# Design review of a minibinder against a Paenibacillaceae PAS domain-containing protein

The binder covered a mostly helical surface of its target, a PAS domain-containing protein from Paenibacillaceae, where aromatic and aliphatic side chains lay among charged ones. The starting design, a 63-residue minibinder, met this surface with its first and third helices. All structures and binding outcomes described here were computed, and none came from an assay.

Target sequence: MSHTYELMEIARVGSLFLCGDWLEQVMTPERRSYVSGDDIDFDEDSFNALKRTLLLTERIDRSRRDVTCCLWVRRPDHPSRAETLIGGRSLPVEGHHIIEMGPELFRAFAGMPTSRIRSGGEETVYYPVRNSEEEIVGVLEVSVYGEPYFI

Starting binder sequence: MRERLRRYARRMVRRLKEYFRERGSDDLAPEVSASLRKLRSGDIDFMDFQDDLFDIVIEYFIR

Predicted structure:
């Protein structure tokens, strides 16, 4: 059975609990060019609520594969790039990551949920996160890594 | 409880109930509504509310 459909449903449900207004408050334009770890001045309540949502979303999966979640935002000064500061249990705690967007992530920022399968069996889905104005302000990534188990 | 958390809780409940209805699982909607009532009455805090809703989500995925 396709794991991608299950992962997409997990991402869809997780996105229902993600408040894009909170993501905007955590990742303000003024703070995106600087990372000082846990000491940066941002709304801790919004960060903790987003973090808890990601941890809970990782727990929905009933397969024996490790599911990981993180949130991407675009860099307004570098439209081909995205960055993440918030993830579930797998995101490094000392910083955030900036990447050149692949086509799947780029399409998710345009409003299209996407998925991909990489070599080694990693499955990833990207699901748009919207604010109260229905603007896409981020993307939820839900990934699973590992080989299928034999019965 | 802060007003933005109340607005968020109402939005979460509305969206989750709509999600279940679209999946033919509207029998789960009363449990979602019950969690919101407990939050509004002060019987649980927002963290417990999140846990309640995710427990209902897990139930949906099991069946």
């Amino acid at each position: 059975m396709s794991h991608t459909y299950e992962l997409m449903e997990i991402a869809r449900v997780g996105s229902l609990f993600l408040c894009g207004d909170w993501l905007e408050q955590v990742m303000t334009p003024e703070r995106r060019s600087y990372v000082s770890g846990d000491d940066i001045d941002f709304d801790e309540d919004s960060f903790n609520a987003l973090k808890r949502t990601l941890l809970l979303t990782e727990r929905i999966d009933r397969s024996r594969r490790d599911v990981t979640c993180c949130l991407w935002v675009r860099r307004p000064d570098h439209p081909s790039r995205a960055e993440t500061l918030i993830g579930g249990r797998s995101l490094p705690v000392e910083g955030h990551h900036i990447i050149e967007m692949g086509p799947e992530l780029f399409r998710a920022f345009a409003g299209m949920p996407t998925s991909r399968i990489r070599s080694g069996g990693e499955e990833t889905v990207y699901y748009p996160v919207r604010n109260s104005e229905e603007e896409i302000v981020g993307v939820l990534e839900v990934s699973v890594y590992g080989e299928p188990y034999f019965i | 409880m802060r007003e933005r958390l109340r607005r968020y809780a109402r939005r979460m409940v509305r969206r989750l109930k709509e999600y279940f209805r679209e999946r033919g699982s509207d029998d789960l909607a009363p449990e979602v509504s019950a969690s919101l009532r407990k939050l509004r009455s002060g019987d649980i805090d927002f963290m417990d509310f999140q846990d309640d809703l995710f427990d209902i989500v897990i139930e949906y995925f099991i069946r």

Binder helix 1 ran past target Glu9, Arg12, Val13, Leu16, Phe17 and Trp22. Helix 3 shared several of these and also reached target Arg52, Leu56, Ile60 and Arg62. Every change was made in the binder, and each round started from the best design so far.

Round 1. Versus the starting design, the R2P + Y19E + M47E variant was predicted to bind about equally well. In helix 1, binder Tyr19 had hydrogen-bonded to target Glu9 and rested against Arg12, Val13 and Leu16. Glu19 kept the Leu16 contact and formed a salt bridge with Arg12, which may have offset the loss of the ring. Binder Glu47 lay against target Arg52 as methionine had, and Pro2 only grazed the target. The changes were not kept.

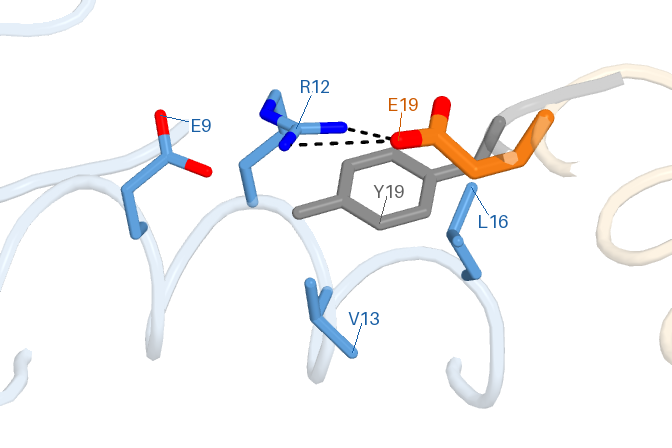
Y19E is shown with target Glu9, Arg12, Val13 and Leu16, with the old side chain gray, the new one orange and target residues blue. Here and below, any dashes link polar atoms that lie close in one sampled model; a bond that most other predictions lack is treated as absent in the text.

Round 2. The R4F + F46L + F54K changes decreased the binder's predicted affinity. In helix 3, binder Phe54 had spanned target Phe17, Leu56 and Ile60, whereas Lys54 reached only Leu56, and its charge probably suited this nonpolar patch poorly. Binder Leu46 nearly lost touch with target Trp22. Phe4 in helix 1 traded polar bonds to target Gln25 and Asp43 for contact with Cys19 and Asp21. The set was dropped.

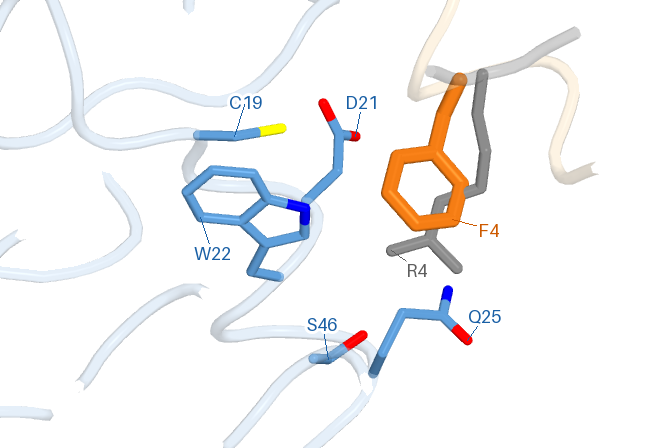
R4F is shown with target Cys19, Asp21, Trp22 and Gln25, the old binder overlaid on the new pose.

Round 3. For F54L + V57M, the computed binding verdict was unfavorable. Binder Leu54, although hydrophobic, also held target Leu56 while losing Phe17 and Ile60. One turn along, binder Met57 kept valine's contacts with target Val13 and Phe17 but lost Ile60, and the binder shifted on the target. Poorer coverage of Ile60 was a plausible cause, and neither change was retained.

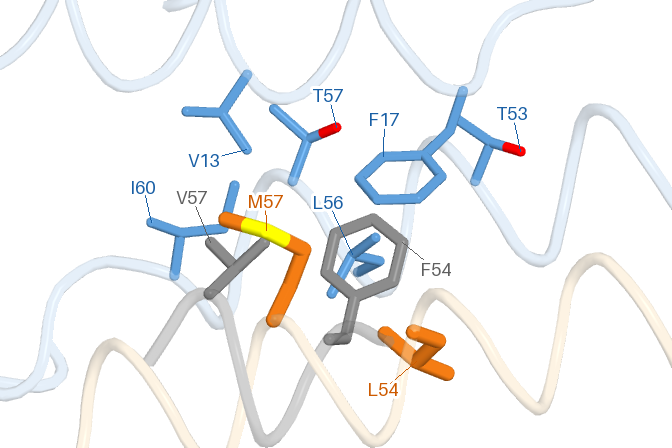
F54L and V57M are shown with target Val13, Phe17, Leu56 and Ile60.

Round 4. Against the best design so far, L53I + F54L + I62M was modelled as the weaker binder. Binder Ile53 still met target Phe17, but Leu54 again reached only Leu56, and Met62 had little of isoleucine's contact with target Arg62. New polar contacts elsewhere apparently did not make up for the lost packing, so the starting design stayed.

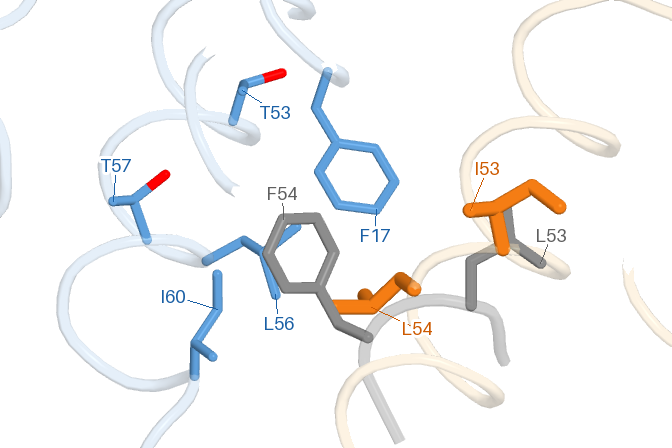
F54L and L53I are shown with target Phe17, Leu56 and Ile60.

Round 5. The D51S + I58L changes in helix 3 lowered the expected affinity. Binder Asp51 had formed a salt bridge with target Arg52, which Ser51 replaced with a hydrogen bond. Position 58 made only marginal contact with either side chain, so the lost charge pairing was the likelier explanation. The pair was discarded.

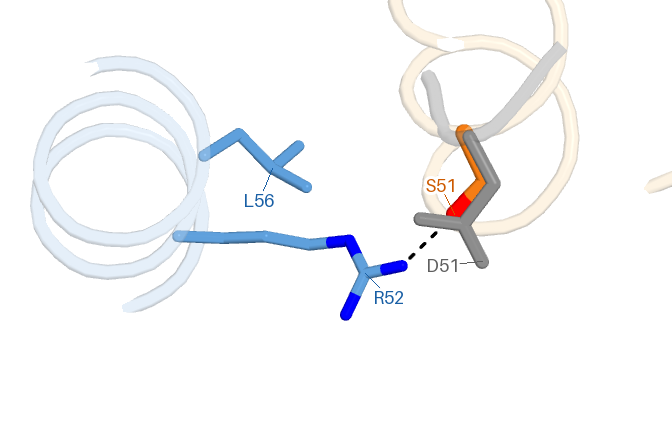
D51S is shown with target Arg52 and Leu56.

Round 6. For L53F + F54A, the predicted verdict was strongly unfavorable. Binder Phe53 touched target Phe17 as leucine had, while the small Ala54 kept Leu56 and lost Phe17 and Ile60. Moving the aromatic ring one position along the helix points it in a different direction, and it did not appear to replace the packing at 54. Both changes were set aside.

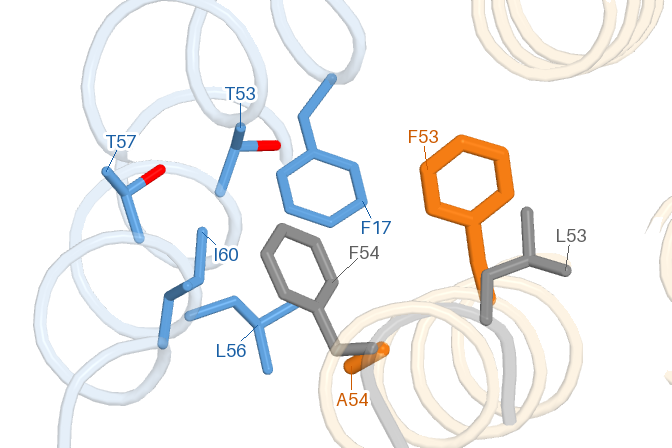
F54A and L53F are shown with target Phe17, Leu56 and Ile60.

Round 7. Versus the best design so far, F46Y + F61H was predicted to bind more weakly. Binder Tyr46 preserved the contact with target Trp22. Near the end of helix 3, Phe61 had lain against target Glu9, Ile10, Val13 and Ile60, but the smaller, more polar His61 retained only Ile60. That loss seemed the more likely cause, and the variant was dropped.

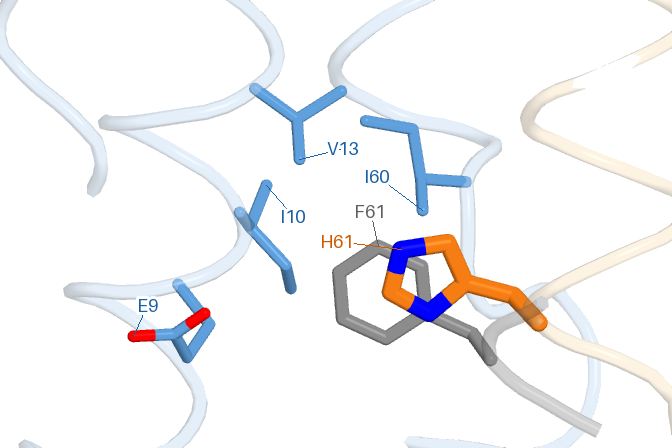
F61H is shown with target Glu9, Ile10, Val13 and Ile60.

Round 8. The R15M + Y19Q + F46I changes sharply decreased the computed affinity. Binder Met15 still touched target Leu16 but could not make arginine's hydrogen bond to its backbone. Binder Gln19 lost target Glu9, Arg12 and Val13 without gaining the salt bridge that Glu19 had made in round 1. Binder Ile46 stayed on target Trp22. The losses along helix 1 may have added up, and none of the changes was kept.

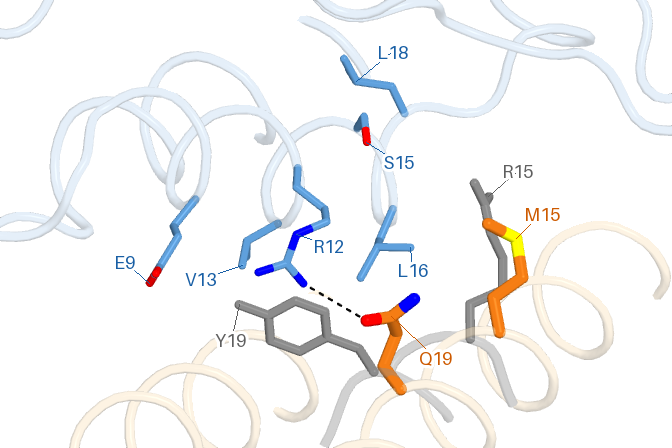
Y19Q and R15M are shown with target Glu9, Arg12, Val13 and Leu16.

Round 9. For R4K + M12T + F54N, the modelled binding verdict was unfavorable. Binder Lys4 lacked arginine's contacts with target Trp22, Gln25 and Asp43 in this model. Binder Thr12 exchanged packing against target Phe17 for a hydrogen bond to the Leu16 backbone, and Asn54 reached only target Leu56. Phe17 thus lost a nonpolar partner from each helix, a plausible reason for the decline. The starting design remained in place.

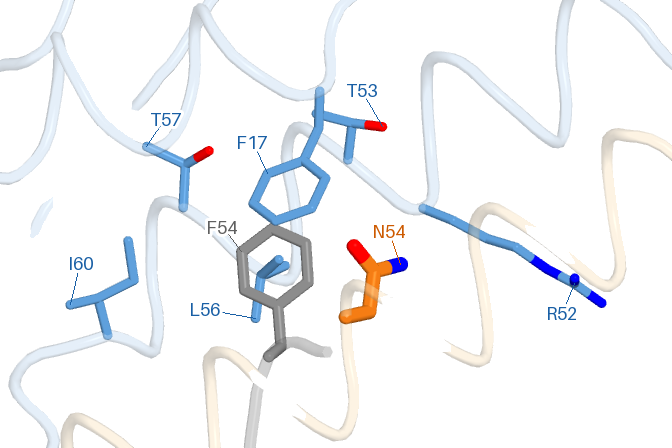
F54N is shown with target Phe17, Leu56 and Ile60.

Round 10. Compared with the best design so far, I58T was expected to be about as good a binder. Binder Ile58 had only brushed target Arg59, Ile60 and Arg62, and Thr58 settled against Arg62. This edge position seemed to tolerate a small polar side chain, but the change was not carried forward.

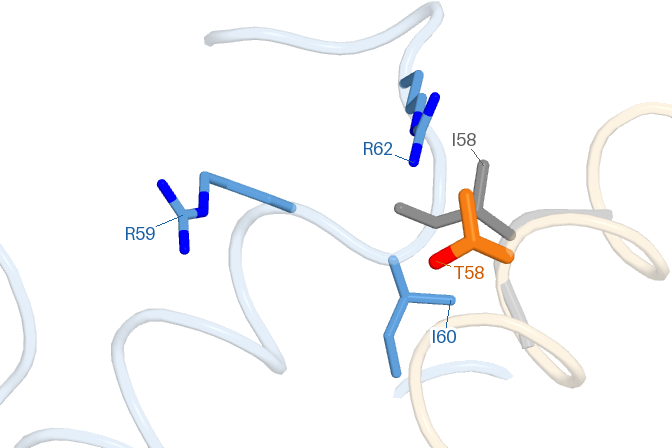
I58T is shown with target Arg59, Ile60 and Arg62.

Round 11. The R4F + L5I changes left predicted affinity essentially unaltered. Binder Phe4 again lay against target Cys19, Asp21 and Trp22 in place of arginine's polar bonds, while Ile5 lost leucine's contact with Trp22. The pair was not adopted, but its tolerance suggested that the decline in round 2 owed more to positions 46 or 54.

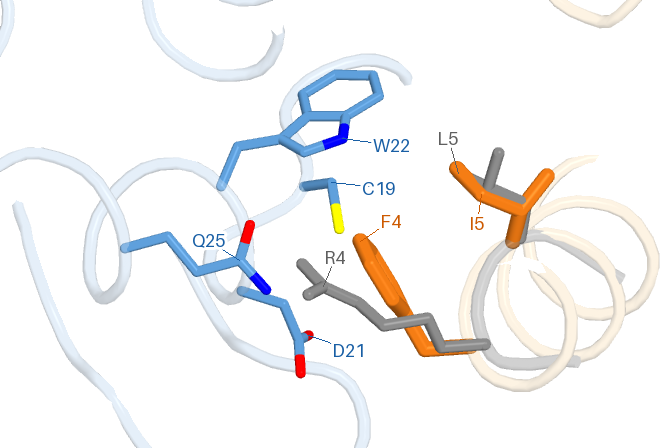
R4F and L5I are shown with target Cys19, Asp21, Trp22 and Gln25, the old binder overlaid on the new pose.

Round 12. For Y8F + R15K + L16Y, all in helix 1, the computed verdict was unfavorable. Without its hydroxyl, binder residue 8 lost a hydrogen bond to the target Phe17 backbone, and its ring left Phe17 and Trp22 to lie on Leu18 and Cys19. Binder Lys15 lost arginine's bond to the target Leu16 backbone. Binder Tyr16 made its own bond to the Phe17 backbone, apparently without compensating, and the set was dropped.

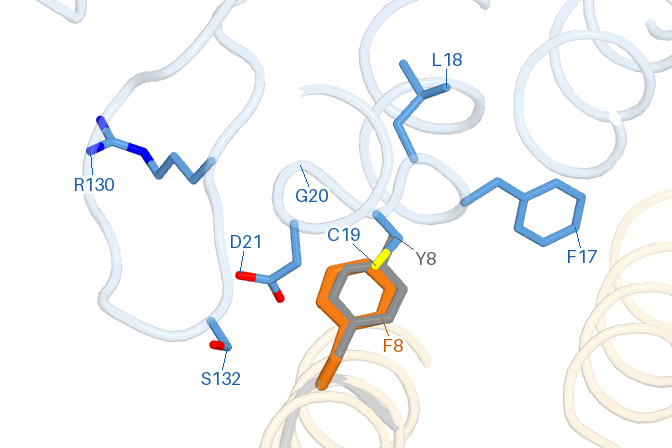
Y8F is shown with target Phe17, Leu18 and Cys19, the old binder overlaid on the new pose.

Round 13. Versus the best design so far, R4K + R23Y was predicted to be the stronger binder. Unlike in round 9, binder Lys4 kept the contacts with target Trp22, Gln25 and Asp43, and it added a hydrogen bond to Ser46. Binder Arg23 had paired with target Glu9 but sat near the positive Arg12. Tyr23 only skimmed Arg12, and binder Tyr60 now hydrogen-bonded to Glu9. Relief of charge repulsion or the new bonds could have explained the gain. Both changes were carried forward.

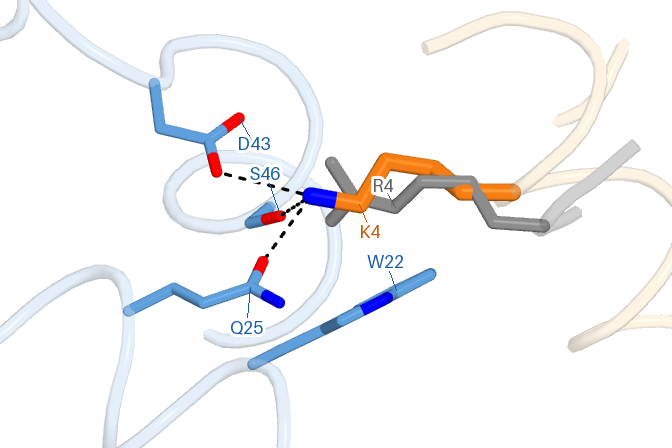
R4K is shown with target Trp22, Gln25, Asp43 and Ser46.

Round 14. The Q50S + F54M + I58R changes increased the modelled affinity. Unlike the earlier replacements, binder Met54 spanned target Phe17, Leu56 and Ile60, presumably because it is long, flexible and nonpolar. Binder Arg58 hydrogen-bonded to the target Arg59 backbone and lay against Ile60 and Arg62, despite sharing the latter's charge. Binder Ser50 gave up glutamine's bonds to target Ala49 and Thr53. The binder also shifted, losing the bond from its Lys4 to target Ser46. No single change could be credited, and all three were kept.

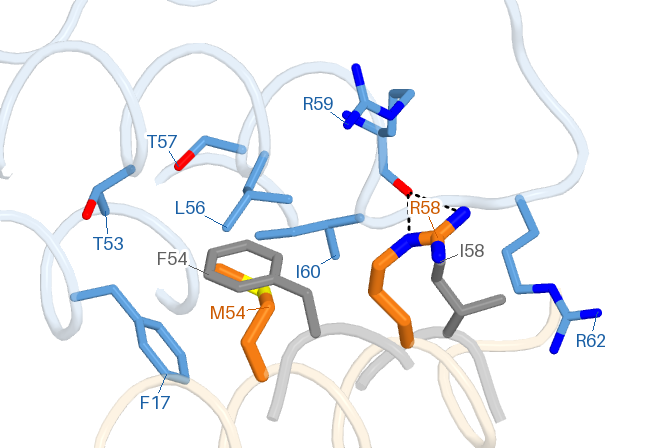
F54M and I58R are shown with target Phe17, Leu56, Arg59, Ile60 and Arg62.

Round 15. For R11L, the predicted binding verdict was favorable. Binder Arg11 in helix 1 had hydrogen-bonded to the backbone of target Arg130 and Asn131 and touched Glu134. Leu11 instead rested on the target loop at Ser132 and Glu134. Binder Arg7 gained a bond to the Ser132 backbone, and binder Arg15 a salt bridge with Glu134. A compact, neutral side chain may have let these flanking arginines engage the loop. The change was kept.

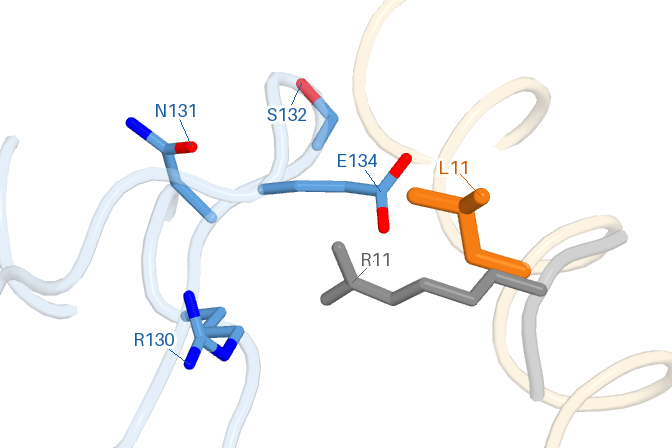
R11L is shown with target Arg130, Asn131, Ser132 and Glu134.

Round 16. Against the best design so far, L53F was computed to be a much weaker binder. Binder Phe53 kept target Phe17 and added Leu16, while the binder's own Leu16 lost contact with that same target leucine. The larger ring may have crowded its neighbors, although the contacts did not explain so large a drop. This isolated result suggested that L53F had also contributed in round 6, and leucine was retained.

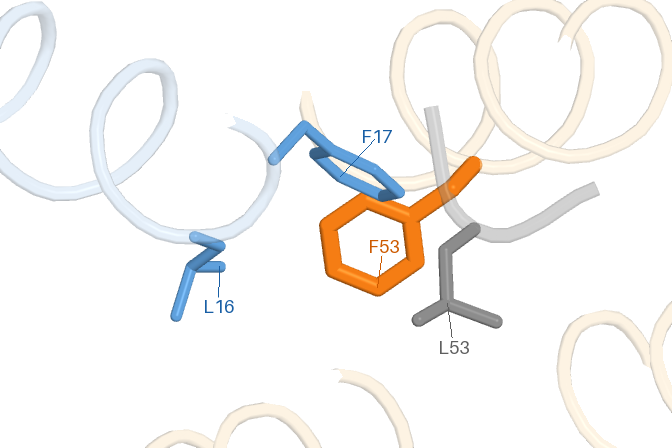
L53F is shown with target Leu16 and Phe17.

Round 17. The L5N + R14M + F61H changes greatly decreased predicted affinity. Binder Asn5 lost target Trp22, and Met14 gave up a salt bridge with target Glu134. Binder His61 made no lasting contact where phenylalanine had covered target Glu9, Ile10, Ile60 and Asp61. This echoed round 7, though the three effects could not be separated. The set was discarded.

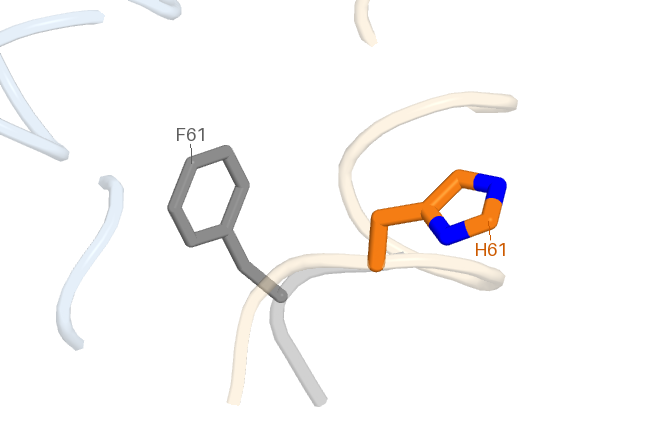
F61H is shown with the old binder overlaid on the new pose and no target residue near enough to be drawn.

The best design overall came from round 15 and carried R4K + R11L + R23Y + Q50S + F54M + I58R. It was predicted to bind far better than the starting design, and its interface was modelled with confidence.

Final binder sequence: MREKLRRYARLMVRRLKEYFREYGSDDLAPEVSASLRKLRSGDIDFMDFSDDLMDIVREYFIR

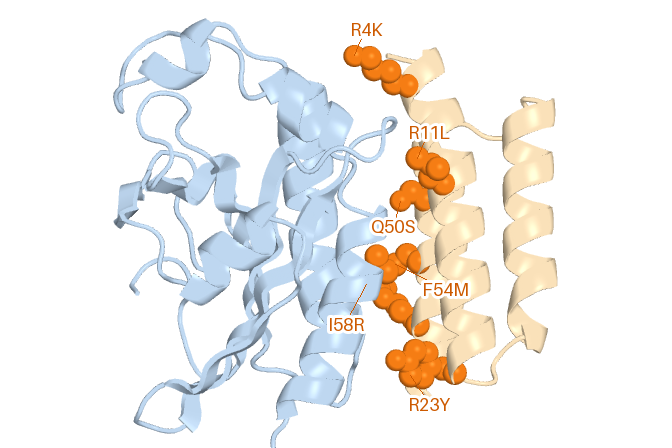
The whole final complex is shown with the target pale blue, the binder pale orange and side chains that differ from the start as orange spheres.

The predictions favored continuous nonpolar coverage of target Val13, Phe17, Leu56 and Ile60, supplied by binder Met12, Leu53, Met54, Val57 and Phe61. Position 54 appeared to need a side chain that reached both Phe17 and Ile60, as methionine and phenylalanine did. Lysine, leucine, alanine and asparagine there all appeared in designs with weaker predicted binding, always alongside other changes. The clearest single change to avoid was phenylalanine at 53, and both designs with histidine at 61 also fared worse.

Around that core, the predictions favored binder Leu11 against the target's Ser132 to Glu134 loop, flanked by arginines at 7, 14 and 15. Less directly, they supported keeping binder Asp51 opposite target Arg52, Tyr8 bonded to the target backbone, and Phe46 against target Trp22. Binder position 19 seemed to need a residue that engaged target Arg12, such as tyrosine or glutamate. Positions 4 and 58 accepted varied chemistry and offered the most apparent room for change.